User: The target is an FeS cluster biogenesis domain-containing protein from a Bacteroidales bacterium: MENHSTKTGGFRVSDQAAEKFKEIIDSMEERPAGVRIYNASGCCGASVQMELAEGLRPGEMEVDVEGVPFFVASDFLPELSPVTIDFTDGGFRLLGFHKSEGCCGGH

The starting binder is a nanobody, numbered sequentially along its chain: QVQLVESGGGLVQAGGSLRLSCAVSGRTDEVKGFGWFRQAPGKEREFVATIPWASTYKLYADSVKGRFTISRDTAKNMVFLQMNSLKIEDTALYYCAVAEKPDIFRLNMPEGYDYWGQGTQVTVSS

Here is the predicted structure of the unmutated complex.
């Protein structure tokens, strides 16, 4: 646990998003360790994805944000510094990230 | 490969109910998430409901929340959509979809799903 209560790991998670992450984690019969955020190779190159994580992988850091454990590759974590993860309109939103959007799935 | 077959569609009066079924076969051990989408004439395919993991977590489109219930029978590889209090605007071709590895960012998006059925028509009349 960090000595600081509200900011760890550089990126932020809104109250609404934190509540939804906890709801998802608590719904699982085999409780995951947290949420992995990663940069995935897609049809457009890099894209941000999130999955439930069973634990830390080599090259990752564990960061606790708003009571939610996140796992992020050490070399990717700085790119999330300006990011806020929000939950609105029935979906998660990644605010403040400006790369590789709109190519796959164009929605 | 995974195959999906929807059934249970039909003609129903407004206020009525229907239960859609989706039978999932093939390499089902690799499938994690199940969802329902629909497409009305002249509109894009839209999200209805999903169970993205083997869990109690369910996500619904705002337009159907409180009226529709998604459920699954893991032992039989079946997914269901109970539709109550049907409205004329619920008229659409309803698709079952599955995801091998749900992406939390795309639970309510067609792009988050890997395999699709051919759809079953639901028509709601006045």
């Amino acid at each position: 646990m960090e000595n600081h209560s509200t900011k760890t790991g550089g990126f932020r998670v809104s109250d609404q998003a934190a509540e939804k992450f906890k709801e998802i984690i608590d719904s699982m019969e085999e409780r995951p360790a947290g949420v992995r955020i990663y940069n995935a190779s897609g049809c457009c190159g890099a894209s941000v994805q999130m999955e439930l994580a069973e634990g830390l992988r080599p090259g990752e850091m564990e960061v606790d944000v708003e009571g939610v454990p996140f796992f992020v590759a050490s070399d990717f974590l700085p790119e999330l510094s300006p990011v806020t993860i929000d939950f609105t309109d029935g979906g998660f939103r990644l605010l403040g990230f400006h790369k590789s959007e709109g190519c796959c799935g164009g929605h | 490969q995974v195959q999906l077959v929807e059934s249970g569609g039909g003609l129903v009066q407004a206020g009525g109910s229907l239960r859609l079924s989706c039978a999932v076969s093939g390499r089902t051990d690799e499938v994690k998430g199940f969802g329902w989408f629909r497409q009305a004439p002249g509109k894009e395919r839209e999200f209805v409901a999903t169970i993205p993991w083997a869990s109690t977590y369910k996500l619904y489109a705002d337009s159907v929340k409180g009226r529709f219930t998604i459920s699954r029978d893991t032992a039989k590889n079946m997914v269901f959509l109970q539709m109550n209090s049907l409205k004329i605007e619920d008229t659409a071709l309803y698709y079952c979809a599955v995801a091998e590895k749900p992406d939390i960012f795309r639970l309510n998006m067609p792009e988050g799903y890997d395999y699709w059925g051919q759809g079953t028509q639901v028509t709601v009349s006045s």

Advisor: All structures and effects here are computed predictions, assessed at the binding interface rather than measured.

User: What happens to affinity when I104N is introduced into the binder?

Advisor: Predicted affinity falls sharply. I104, in CDR3, rests against the target's M50, E51 and F92, and shares a backbone hydrogen bond with M50. With asparagine, no reliable binding arrangement emerges. A polar amide probably makes a poor partner for the greasy methionine and phenylalanine side chains.

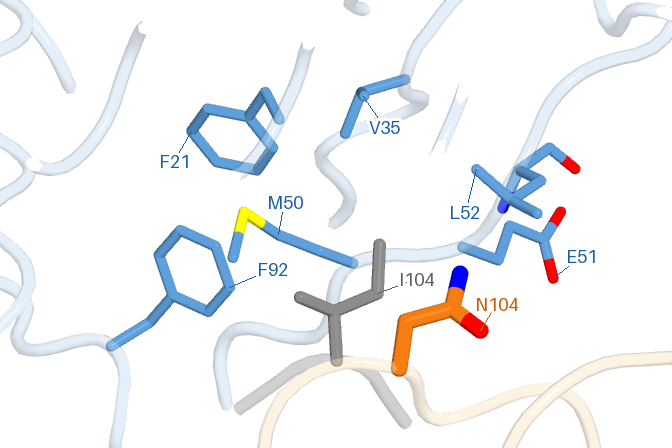
I104N is overlaid on the earlier pose near target M50, E51 and F92, with the old side chain gray, the new one orange and target residues blue. Dashes in these pictures mark polar contacts in a single prediction; the text goes by what most predictions agree on, which may be fewer bonds.

User: Where does the W53Y variant land relative to the best design so far?

Advisor: Below it, in the predictions. Either ring at this CDR2 position touches the target's I24, M28 and L52, but tyrosine's hydroxyl may suit that hydrophobic patch poorly. Some contacts form elsewhere, while binder I104 loses its backbone hydrogen bond to target M50.

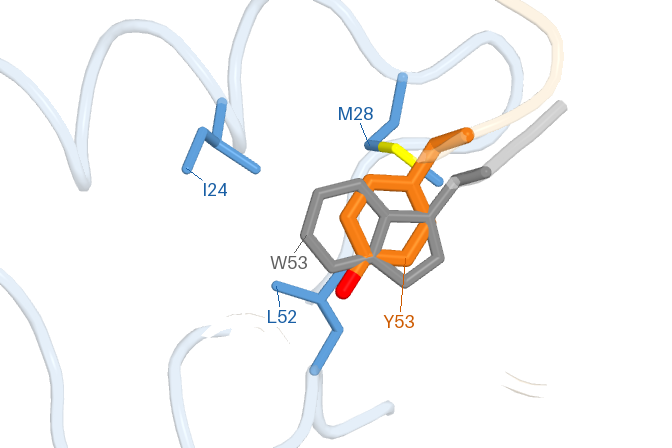
W53Y is shown beside target I24, M28 and L52.

User: True or false: with N108W, the binder no longer binds as well as the best design so far.

Advisor: True, it is predicted to bind far less well. N108 in CDR3 only grazes the target's D89, G90 and G91, and the tryptophan variant cannot be placed with confidence. There may be too little room beside this turn for such a large ring.

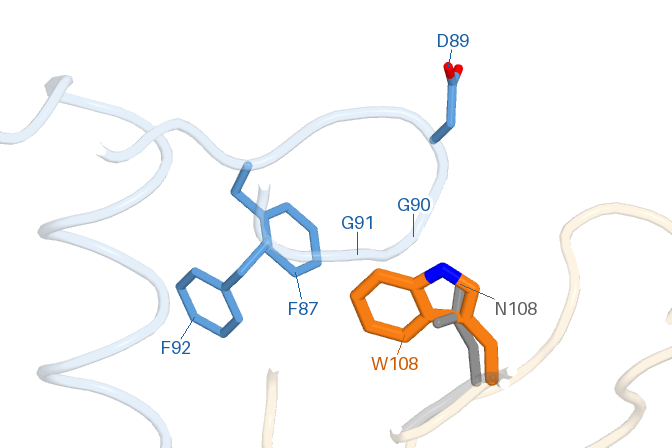
N108W is overlaid on the earlier pose near target D89, G90 and G91.

User: What does D103E do to affinity?

Advisor: Modelled affinity falls. D103 in CDR3 lies against target Q49 and hydrogen bonds to the M50 backbone, whereas glutamate merely brushes Q49. The binder shifts, and its I104 also loses hold of M50. Since the charge is unchanged, the extra length is the likely problem.

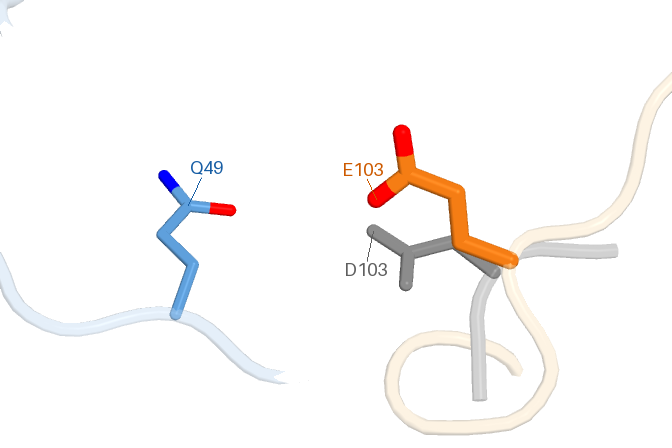
D103E appears beside target Q49, with the old binder overlaid on the new pose.

User: Where does P102G land?

Advisor: It is predicted to land below the best design so far. P102 in CDR3 hardly reaches target M50, and glycine makes no lasting contact. The binder moves, gaining some contacts but drawing its W53 away from target M28 and L52. Glycine's flexibility may loosen the loop.

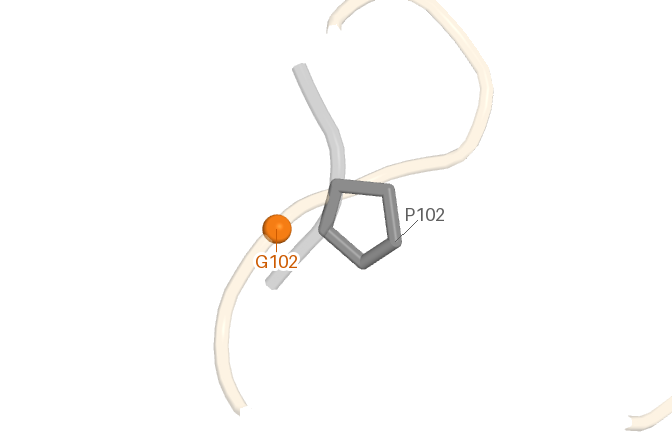
P102G is shown with no target residue close enough to draw.

User: True or false: P102R weakens binding.

Advisor: False, it is expected to bind about as well. Unlike proline, arginine reaches target E51 and forms a salt bridge. The pose shifts, however, costing binder W53 its contacts with target M28 and L52, and binder I104 its backbone hydrogen bond. Gains and losses may cancel, and the mutation is not kept.

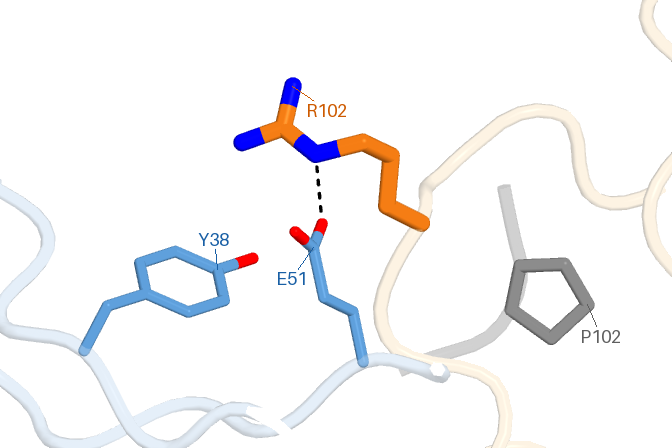
P102R appears near target Y38 and E51, with the old binder overlaid on the new pose.

User: How does affinity respond to F105H?

Advisor: Predicted affinity holds steady. F105 in CDR3 spreads across the target's V48, Q49, M50, F92, R93 and L94, while the smaller, more polar histidine keeps only M50 and L94. The contacts do not explain why this costs so little. F105 stays.

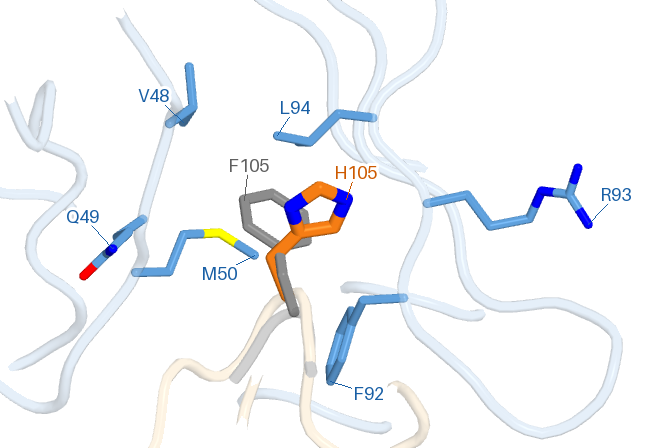
F105H is shown among target V48, Q49, M50, F92, R93 and L94.

User: How does Y57V compare with the best design so far?

Advisor: On par, by prediction, so it is not carried forward. In CDR2, valine touches E23 and I24 on the target's helix just as tyrosine does, suggesting that a ring is optional. Elsewhere, the binder gains contacts with target K20, D89 and G90 but loses two hydrogen bonds to M50.

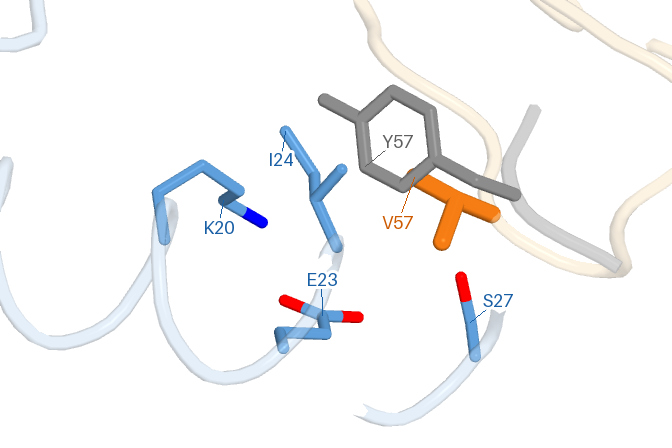
Y57V is shown beside target K20, E23, I24 and S27.

User: True or false: with P102Y, the binder holds the target less well.

Advisor: True, modelled binding is weaker. Proline only skims target M50, and with tyrosine the binder has no dependable pose. Since the long arginine is tolerated here, the trouble may be the rigid ring more than size alone.

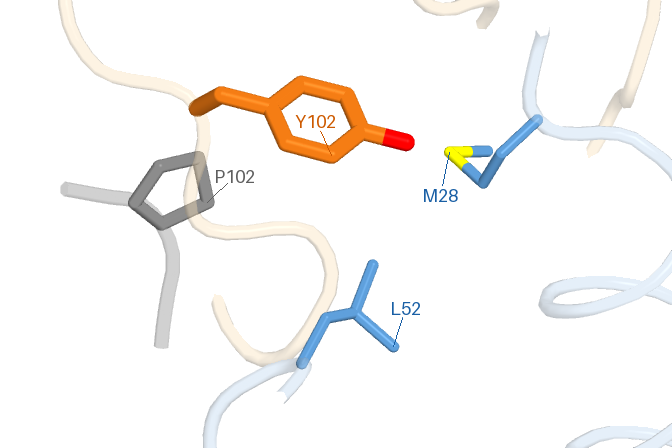
P102Y is shown with target M28 and L52.

User: What happens to affinity with E111Q?

Advisor: Computed affinity stays about level. Neither residue at this CDR3 position makes a consistent target contact, which probably explains why removing the charge matters little. The mutation is not retained.

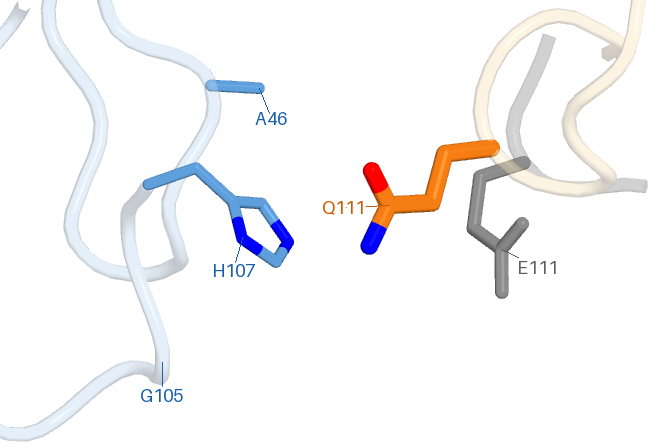
E111Q is shown with target A46, G105 and H107.

User: Where does the K101Y variant stand?

Advisor: It is predicted to fall below the best design so far, still the starting sequence. K101 in CDR3 forms a salt bridge with target E51. Neutral tyrosine cannot replace that pairing, a plausible cause of the drop, though the variant's pose is uncertain.

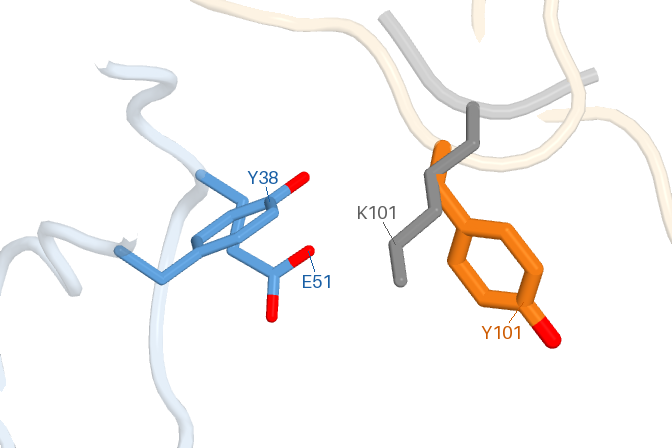
K101Y is shown near target Y38 and E51.

User: True or false: W53F leaves the binder weaker than the best design so far.

Advisor: False, it is predicted to bind better, and W53F is carried forward. Phenylalanine meets the same target residues as tryptophan: I24, M28 and L52. Given the decline with tyrosine, this patch seems to prefer a compact ring with no polar group.

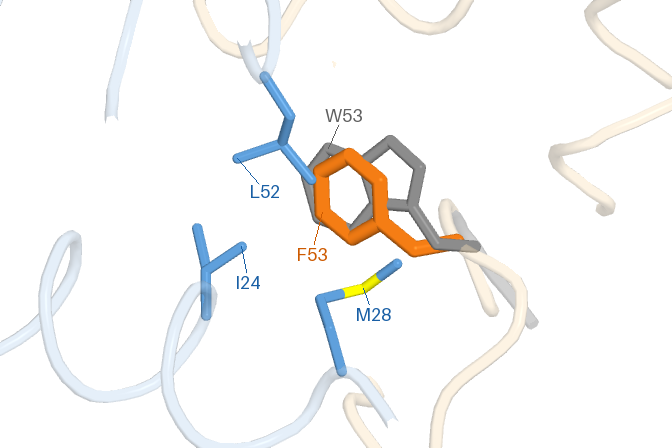
W53F is shown against target I24, M28 and L52.

User: What happens to affinity when the next step adds D103N?

Advisor: Predicted affinity drops steeply. Aspartate hydrogen bonds to the backbone of target M50, whereas asparagine bonds to Q49. Binder R106 also loses a hydrogen bond to the target's V48 backbone. Together with D103E, this suggests that both aspartate's charge and its short reach matter.

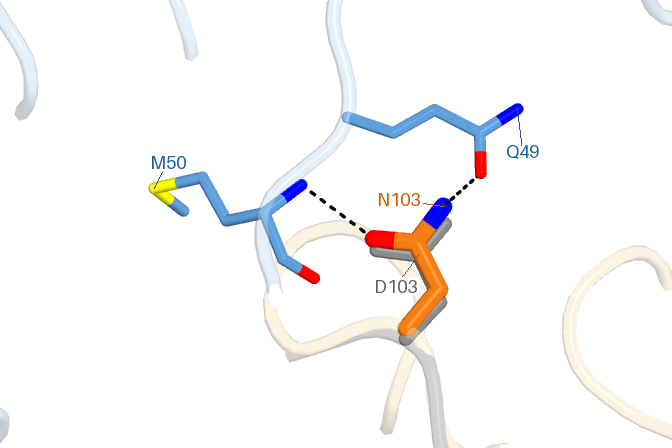
D103N is shown beside target Q49 and M50.

User: Where does S55G land relative to the best design so far?

Advisor: About level in the predictions, so serine stays. S55 in CDR2 hydrogen bonds to target S27 and leans on S27 and M28, which glycine scarcely touches. New backbone hydrogen bonds may compensate, linking binder A54 to target E29 and binder T56 to target S27.

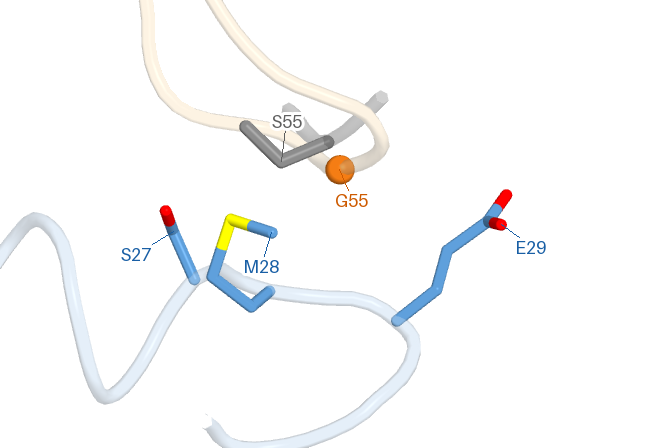
S55G is shown near target S27, M28 and E29.

User: True or false: N108T reduces binding.

Advisor: True, it is expected to bind less well. Both asparagine and threonine lightly touch target G90 and G91, so the contacts do not explain the difference. Threonine's branching near the backbone might suit this part of CDR3 poorly.

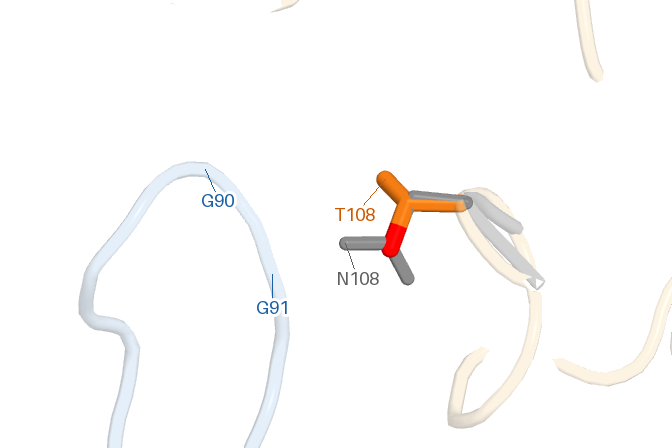
N108T is shown beside target G90 and G91.

User: What does L59Y do to affinity?

Advisor: Modelled affinity falls a long way. L59 in CDR2 sits against target G90, while tyrosine meets I24 and F87 instead. Binder S55 also loses its hydrogen bond and packing with target S27. The bulkier side chain may disturb how CDR2 sits along the helix.

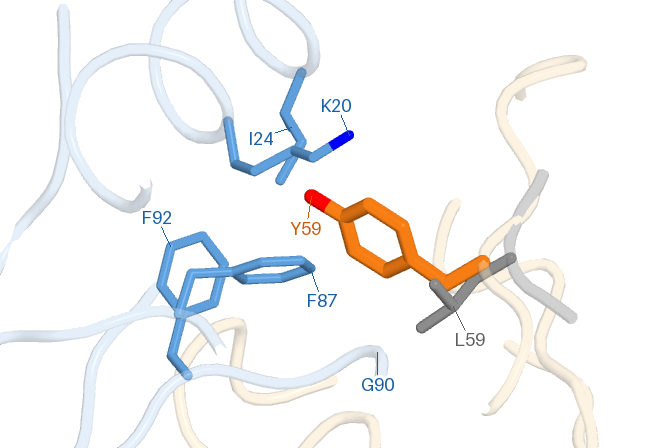
L59Y is shown among target K20, I24, F87, G90 and F92.

User: Where does the Y57F variant land?

Advisor: Above the best design so far, by prediction, so Y57F joins W53F. The ring keeps target E23 and I24 and adds K20, while binder D62 comes against target D89. Without the hydroxyl, it may sit more comfortably on the helix's nonpolar atoms, while offering more surface than valine.

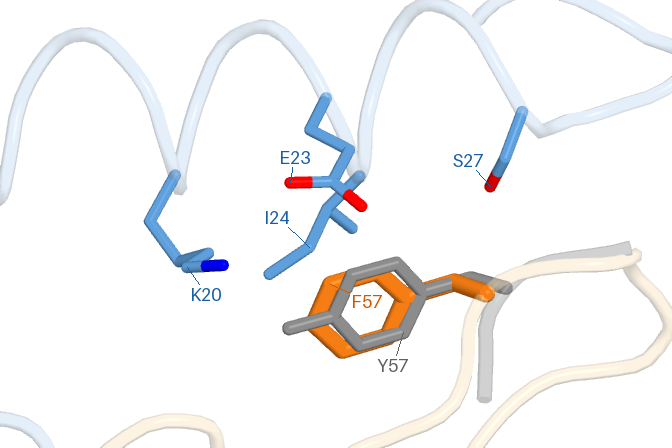
Y57F is shown beside target K20, E23, I24 and S27.

User: True or false: with A54W, the binder no longer binds as well.

Advisor: False, predicted binding is about the same, and alanine stays. Either residue at this CDR2 position only grazes target M28, so the large ring apparently finds little to use. Binder D62 loses its contact with target D89 at no evident cost.

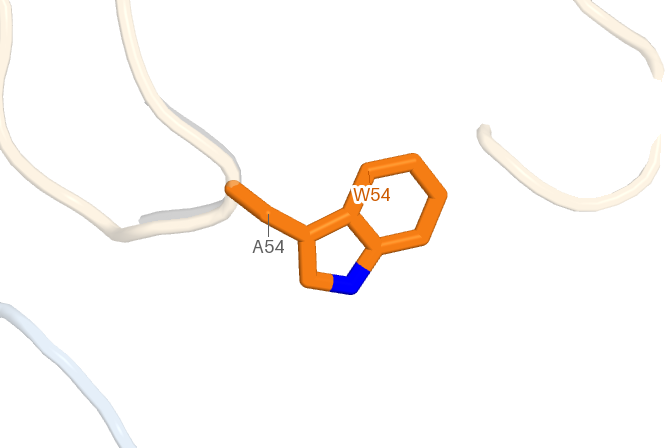
A54W is shown with no target residue close enough to draw.

User: What happens to affinity with F105L?

Advisor: Predicted affinity rises, and the mutation is kept. Going into this step, binder F105 touches target M50, F92, R93 and L94. Leucine gives up R93 but adds V48 and Q49. Its branched, nonpolar side chain may fit these strands better than the flat ring of either phenylalanine or histidine.

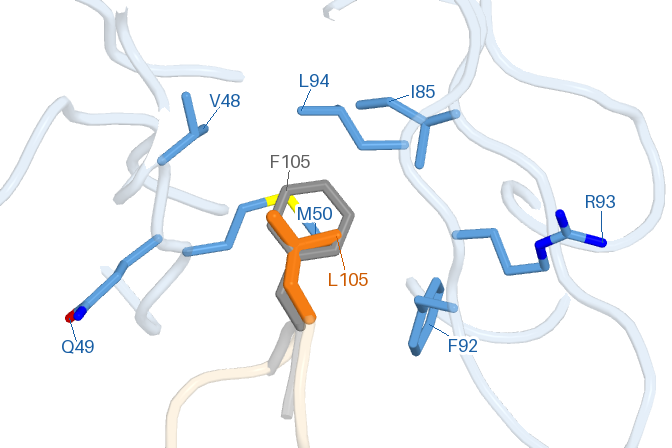
F105L is shown among target V48, Q49, M50, F92, R93 and L94.

User: Which design is best overall?

Advisor: The one combining W53F, Y57F and F105L, which is predicted to bind far better than the start and has a confidently modelled interface: QVQLVESGGGLVQAGGSLRLSCAVSGRTDEVKGFGWFRQAPGKEREFVATIPFASTFKLYADSVKGRFTISRDTAKNMVFLQMNSLKIEDTALYYCAVAEKPDILRLNMPEGYDYWGQGTQVTVSS

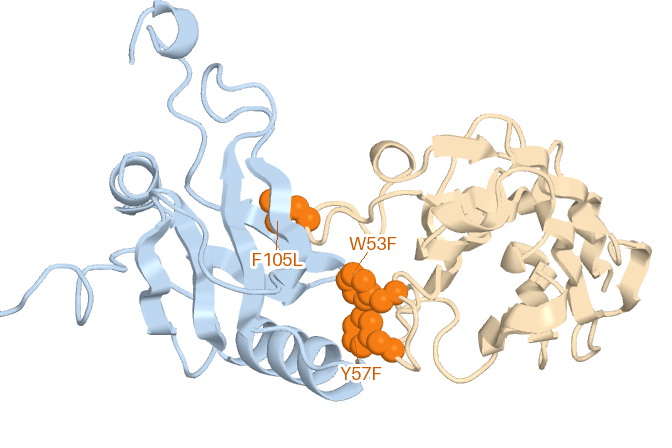
The final complex shows the target in pale blue and the binder in pale orange, with the side chains changed by W53F, Y57F and F105L as orange spheres.

User: What does this target want from a binder?

Advisor: The predictions favor well-fitted nonpolar side chains on two patches. In CDR2, F53 covers target I24, M28 and L52, and F57 lies on target E23 and I24. Phenylalanine does better than tyrosine at both positions. In CDR3, I104 and L105 supply branched hydrophobic side chains for the target's strands around M50, F92 and L94.

They also favor keeping the polar links along those strands. Binder K101 pairs with target E51, binder D103 and the I104 backbone hydrogen bond to the backbone of target M50, and binder R106 bonds to the backbone of target V48. Even close relatives of aspartate fare worse at position 103. Near target F87 and G90, the binder's L59 and N108 are preferred over the replacements tried.

The predictions argue against asparagine at binder position 104, tyrosine at 59, 101 or 102, glycine at 102, and tryptophan or threonine at 108. Positions 54, 55 and 111 each tolerate the one mutation tried, without gain. A new contact does not by itself raise predicted affinity, and the gains here all come from modestly trimming side chains that already touch the target.